The surface of cytochrome c (from Alphaproteobacteria) that this 93-residue minibinder covered was largely helical, with arginines and lysines surrounding a small hydrophobic patch. All structures and binding outcomes here were computed, with no affinity measurements behind them.

Target sequence: MKSNKIIFSAIICVTLFLSSVNTKSIAAGKTVIQKERNTYMKKLSSAMRQINRAESTINMKAPTIIIIESTKKLKTLWPPQSGGDNTRAKKEIWENINDFDKKMLSMEAAASTLLKSISEADIILAKKAFRGVGKTCSSCHKLYRGPKVD

Starting binder: TLREKMLSEDFDGEDLKDAMEEFLEDYGKDKFEEFLDNSEFIDMEELRKYLENDNPTAEEAAKYLLKQVGLDDENDEDYKKFKKIFKEKYDSP

Predicted starting complex, target first:
């Protein structure tokens, strides 16, 4: 009887501790993950603006590489339960995760096509490929980005 | 006016896209999809400098916006129409 109560108390404390750690980890993970998503979304937006105002393929290269690298990292930042009221990420992301992943892959592929056009030093082709990158951003945001949050 | 909105420091590229999408709705916004998809990434700080320093006409401002997304074919009939539509909103109070 006494050792069964100690075992139950230890199990309850471990369970509560694991629940508390899981809750803190989930809450901290959502906060940390949400900040990381914002960081890479800002990197992407800044890189897009740099390419937009570039006058040569030479000036388009570095921001295009930033887009490719940022997209690769961004694809990993959508674990279950990482949405919420403090983020623009719509719950439809996790309800349609296969489509969301395909759209992220489409963005990476579009940025790779742009990089190829830049390596060929064809500014006209590169500007067209750049508009293709913008299309992948819009396609995803139309379905998966909610209203601005304050 | 749209000009006044674009000069506001709170008006970002997403706000520009939303404003353009709203008044292009009646003209078949699908014809302007390439502009709308990329207008969010126009550098609004540079746009505001251009508007303030050069005080362009509505047509000049529309041409600037189209050029910023690489849509500067002056012979494209849809982009000629875009400039006319833009003038109606840019100059209106």
């Amino acid at each position: 009887m006494k050792s069964n109560k100690i075992i139950f108390s230890a199990i309850i404390c471990v369970t509560l501790f694991l629940s508390s750690v899981n809750t803190k980890s989930i809450a901290a993970g959502k906060t940390v993950i949400q900040k990381e998503r914002n960081t890479y979304m800002k990197k992407l937006s800044s890189a897009m603006r740099q390419i937009n105002r570039a006058e040569s393929t030479i000036n388009m290269k570095a921001p295009t590489i930033i887009i490719i690298e940022s997209t690769k990292k961004l694809k990993t930042l959508w674990p279950p339960q990482s949405g919420g009221d403090n983020t623009r990420a719509k719950k439809e992301i996790w309800e349609n995760i296969n489509d969301f992943d395909k759209k992220m892959l489409s963005m990476e592929a579009a940025a790779s096509t742009l990089l190829k056009s830049i390596s060929e030093a064809d500014i006209i082709l590169a500007k067209k490929a750049f508009r293709g990158v913008g299309k992948t951003c819009s396609s995803c945001h139309k379905l998966y980005r909610g209203p601005k949050v304050d | 006016t749209l000009r006044e909105k674009m000069l506001s420091e709170d008006f970002d590229g997403e706000d520009l896209k939303d404003a353009m999408e709203e008044f292009l709705e009646d003209y078949g916004k699908d014809k302007f999809e390439e502009f709308l998809d990329n207008s969010e990434f126009i550098d609004m700080e540079e746009l505001r400098k251009y508007l303030e320093n050069d005080n362009p006409t509505a047509e000049e401002a529309a041409k600037y916006l189209l050029k910023q997304v690489g849509l500067d074919d002056e012979n494209d009939e849809d982009y000629k129409k875009f400039k006319k539509i833009f003038k109606e909103k840019y100059d209106s109070p």

Initially, binder F41 lay against target S45, M48 and C137, while acidic binder residues paired with target R53, R88, R131, R145 and K148. Each mutant was made from, and compared with, the best design so far, called the incumbent.

The N38I+K81A mutant, set against the starting design, was predicted to be a stronger binder. In binder helix 3, N38 had touched target R131 and hydrogen-bonded to its backbone. Isoleucine gave up that bond but also reached target F130, plausibly a good partner for a nonpolar side chain. Position 81, in helix 6, made no lasting contact, though its contribution was not isolated. Both changes were kept.

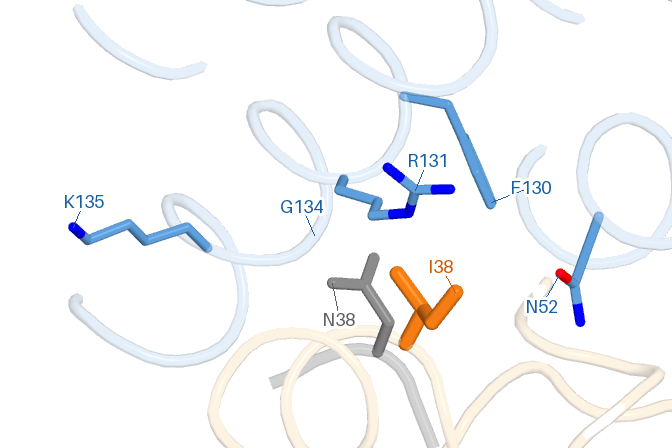
N38I near target F130 and R131, with the old side chain gray, the new one orange and target residues blue. The close-ups each come from a single predicted structure, whose polar contacts are dashed; a bond that most other predictions lack is treated as absent in the text.

The computed verdict on E14R+F41I was a large loss of binding. E14, in helix 2, had formed salt bridges with target R88 and R145, which arginine would probably repel. In the loop, isoleucine may have covered target M48 and C137 less well than the F41 ring. The mutant could not be placed reliably, and the incumbent stayed.

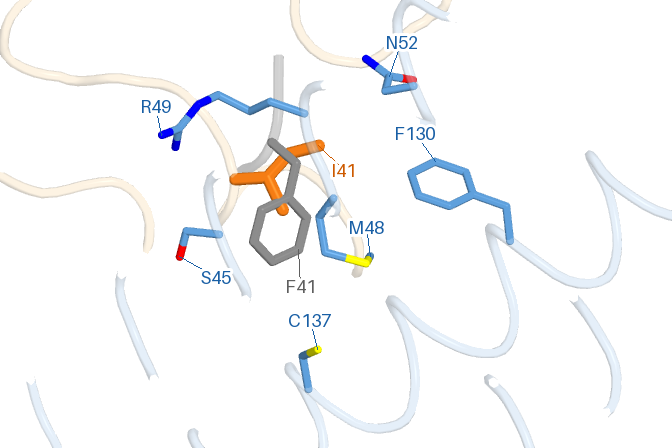
F41I beside target S45, M48, R49 and C137.

The K17L+E40P mutant showed sharply reduced predicted binding. Proline removed the salt bridge from loop residue E40 to target R145, and binder E34 stopped packing against target R131. K17 had only grazed target S138, as leucine now grazed R145, so the lost acid or a stiffened loop seemed the likelier cause.

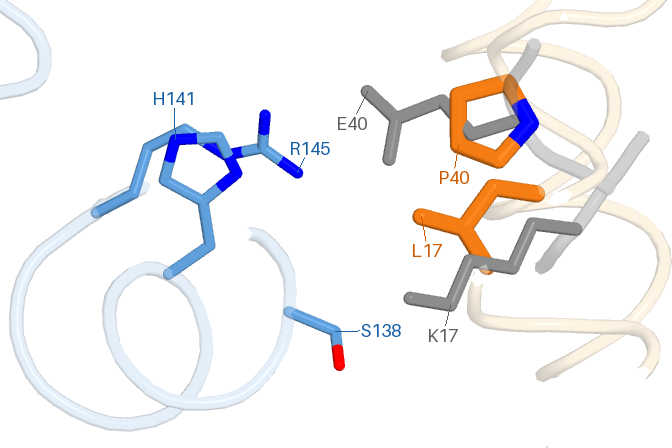
E40P and K17L near target S138, H141 and R145.

With D12T+E33L, the modelled interaction was severely undermined. Binder loop residue 12 lost its salt bridge to target K148, and helix 3 residue 33 lost another to target K135. The binder also shifted, drawing F41 off target C137. Removing both acids may have loosened its hold on this basic surface.

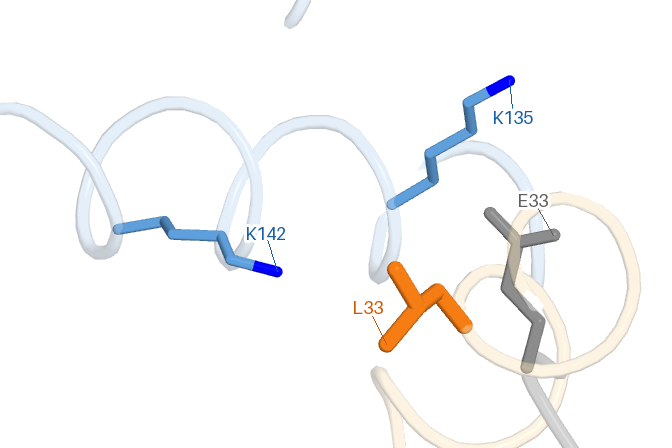
E33L near target K135 and K142.

Compared with the incumbent, E33Q+L65I was expected to bind more strongly, and both changes were carried forward. The bridge to target K135 vanished again, as did the backbone hydrogen bond between binder F41 and target N52. Position 65, in helix 5, held no stable contact before or after. These contacts did not explain the gain, but the bridge from E33 was evidently dispensable here.

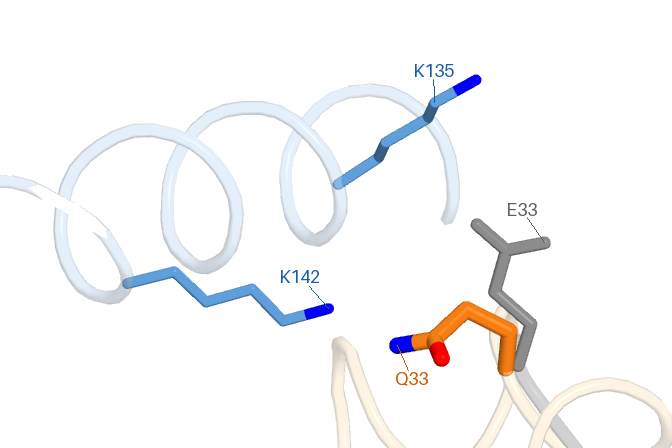
E33Q near target K135 and K142.

The prediction for V69P was a gain in binding, making it the new incumbent. Valine had not engaged the target consistently, whereas proline rested against target R131 and made a backbone hydrogen bond with it. Proline restricts the backbone and may have set this loop in a suitable shape. Binder F41 regained its bond to target N52, and binder D43 and Q68 settled against target R49 and N52, although some contacts went, including binder I38 with target R131.

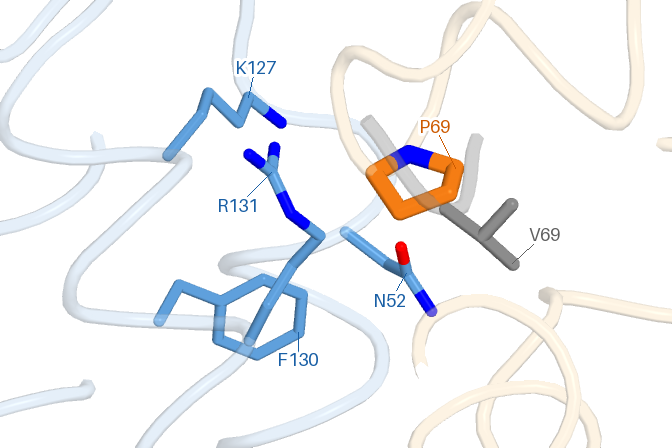
V69P near target K127, F130 and R131, with the old binder laid onto the new pose.

The I42T+D78A mutant showed far poorer computed binding and had no dependable pose. Loop residue I42 had merely brushed target R49 and N52, and D78, in helix 6, had no regular target partner. Direct contacts explained little, though polar threonine might have disturbed the loop bearing F41.

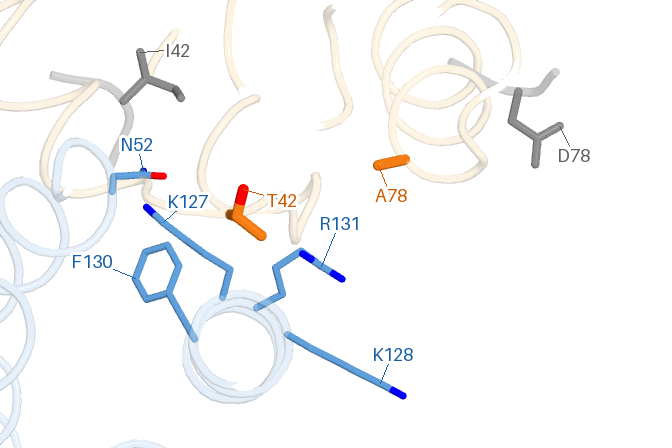
I42T and D78A laid onto the earlier pose, with target N52, K127 and R131.

F35P+L71M badly weakened the predicted interaction, leaving no credible placement. Binder loop residue L71 had leaned on target R131, while F35 had no persistent target contact. However, F35 sat in helix 3, where proline, lacking a backbone NH, could disrupt a segment central to the interface.

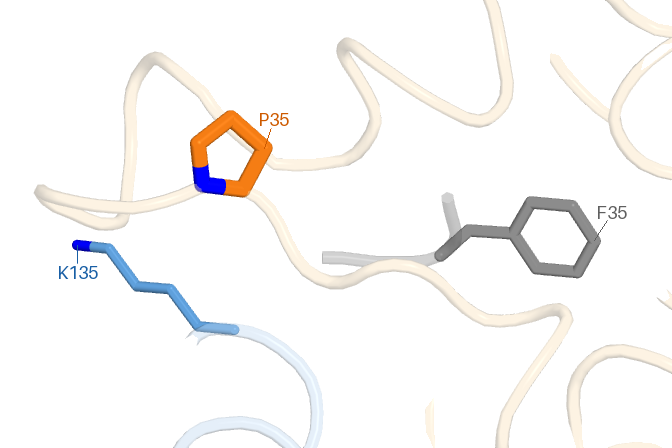
F35P laid onto the earlier pose, with target K135.

F35P+N55D was predicted to be a much weaker binder than the incumbent. Neither F35 nor loop residue N55 had held a target contact, yet the binding position again became uncertain. The shared proline was the natural suspect.

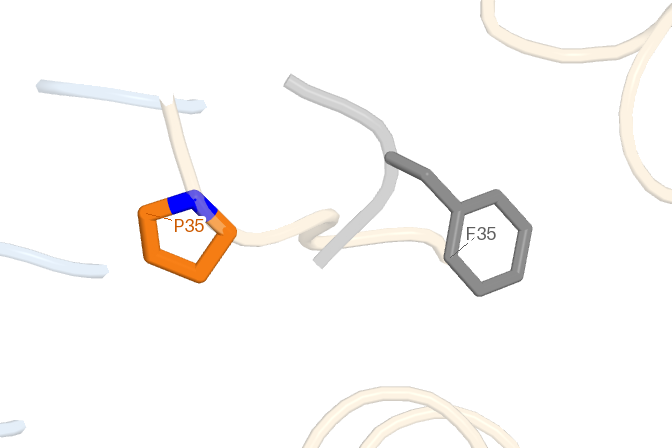
F35P laid onto the earlier pose, with no target residue close enough to draw.

The computed call for I38N+E40Y was a large loss, with no trustworthy pose. The changes removed both the isoleucine lying against target F130 and the acid paired with target R145. Asparagine had been workable in the starting design, which cast suspicion on the bulky, uncharged tyrosine, although either could have contributed.

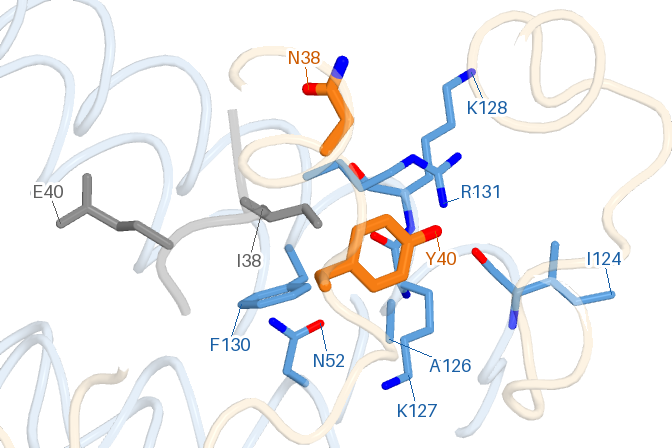
E40Y and I38N laid onto the earlier pose, with target K127, F130 and R131.

The K17L+D37R mutant showed greatly reduced binding in the model and found no convincing position. Binder K17 had only skimmed target S138, but D37, in helix 3, had hydrogen-bonded to it while fitting against target G134 and K135. A long, positive arginine probably suited neither that close approach nor the neighbouring lysine.

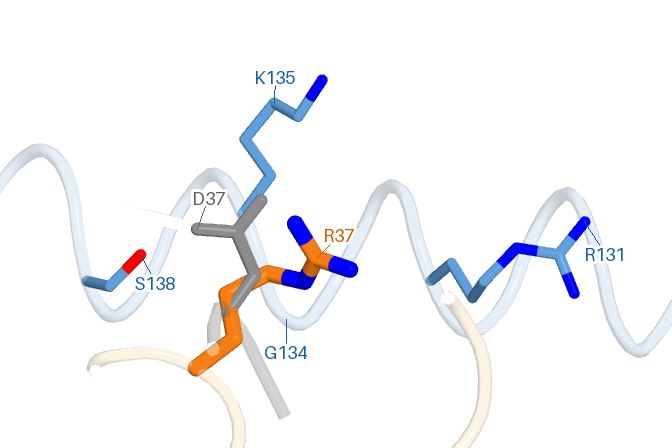
D37R beside target R131, G134, K135 and S138.

With E40D+P69L, the predicted interaction was undermined. Aspartate kept the charge but lost the bridge to target R145, perhaps because it is one carbon shorter. Leucine lost proline's contacts with target R131, and neighbouring binder Q68 let go of target N52 and K127. New packing elsewhere, including binder F35 and I38 against target R131, did not compensate.

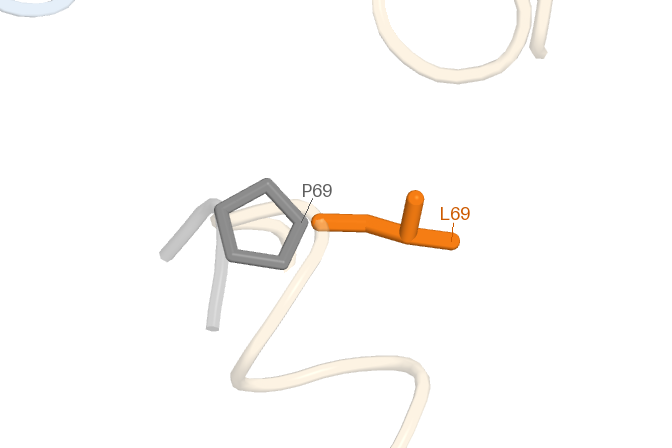
P69L with the old binder laid onto the new pose and no target residue close enough to draw.

Set against the incumbent, F41L+I42R was modelled as a far weaker binder, with an unresolved pose. Leucine, like isoleucine earlier, was hydrophobic but lacked the ring that had covered target S45, M48 and C137. Arginine at binder position 42 also brought positive charge near target R49. The two possible effects could not be separated.

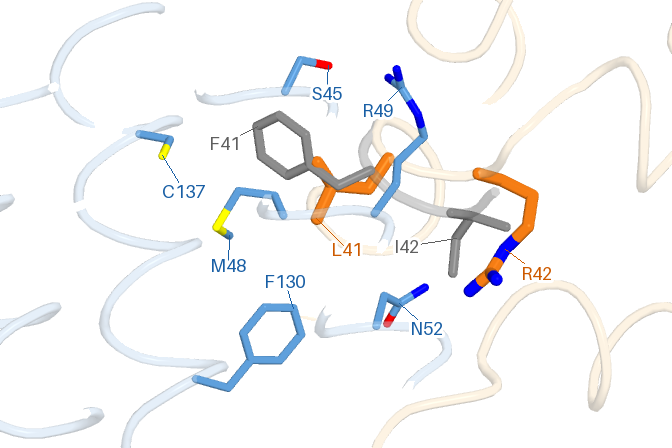
F41L and I42R near target S45, M48, R49 and C137.

The prediction for F35P alone was a large loss of binding, again without a reliable pose. This change was therefore enough to account for both earlier failures containing it. Since F35 had no stable target contact, a distorted helix 3 or lost packing within the binder was the likely cause.

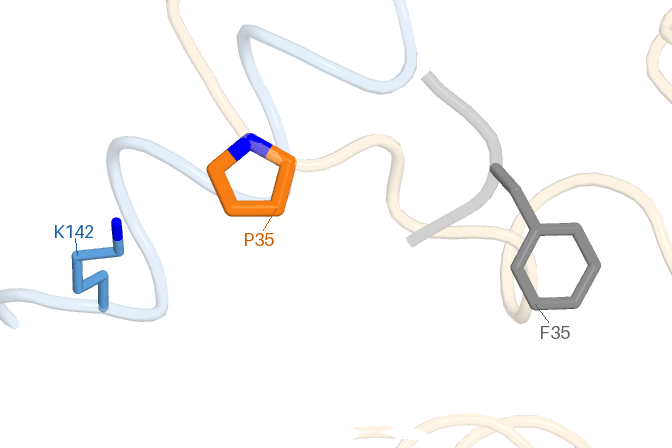
F35P laid onto the earlier pose, with target K142.

The D37Q+P69Q mutant showed much lower predicted binding. Binder Q37 still touched target K135 but lost target G134 and the hydrogen bond to S138. Binder Q69 left target R131 and scarcely reached N52. Flexible glutamines apparently could not reproduce the fit of the compact originals, though their separate costs were unknown.

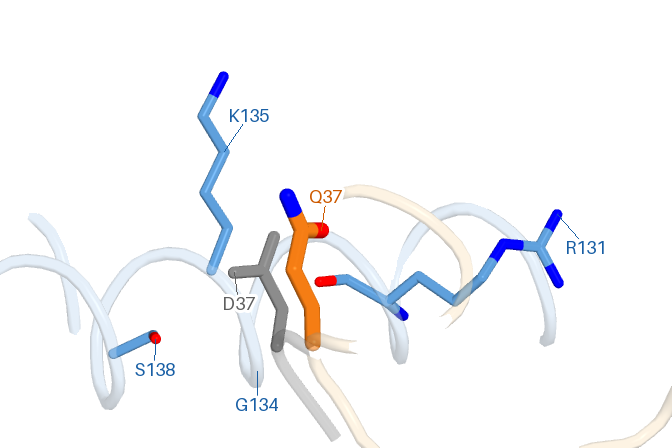
D37Q beside target R131, G134, K135 and S138.

The best design overall carried E33Q+N38I+L65I+V69P+K81A. It was predicted to bind far better than the starting binder, with a confidently modelled interface.

Final binder: TLREKMLSEDFDGEDLKDAMEEFLEDYGKDKFQEFLDISEFIDMEELRKYLENDNPTAEEAAKYILKQPGLDDENDEDYKAFKKIFKEKYDSP

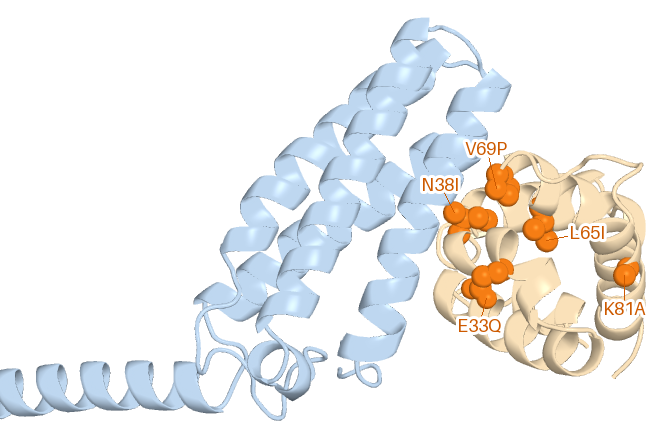
The final complex, with the target pale blue, the binder pale orange and changed side chains as orange spheres.

For this target, the predictions favored a hydrophobic centre bordered by acids. The centre placed aromatic F41 on target M48 and C137, nonpolar I38 on target F130, and P69 and L71 against target R131. Only the proline's benefit was shown in isolation. Around them, binder D12 and D15 paired with target K148, E14 with R88 and R145, E34 with R131, and D43 with R53. Binder position 37 appeared to prefer a short aspartate for target S138, and position 40 a longer glutamate for target R145. The predictions argued against proline at binder position 35 and, on the evidence of paired changes, against losing the F41 ring or pointing arginines at this already positive surface.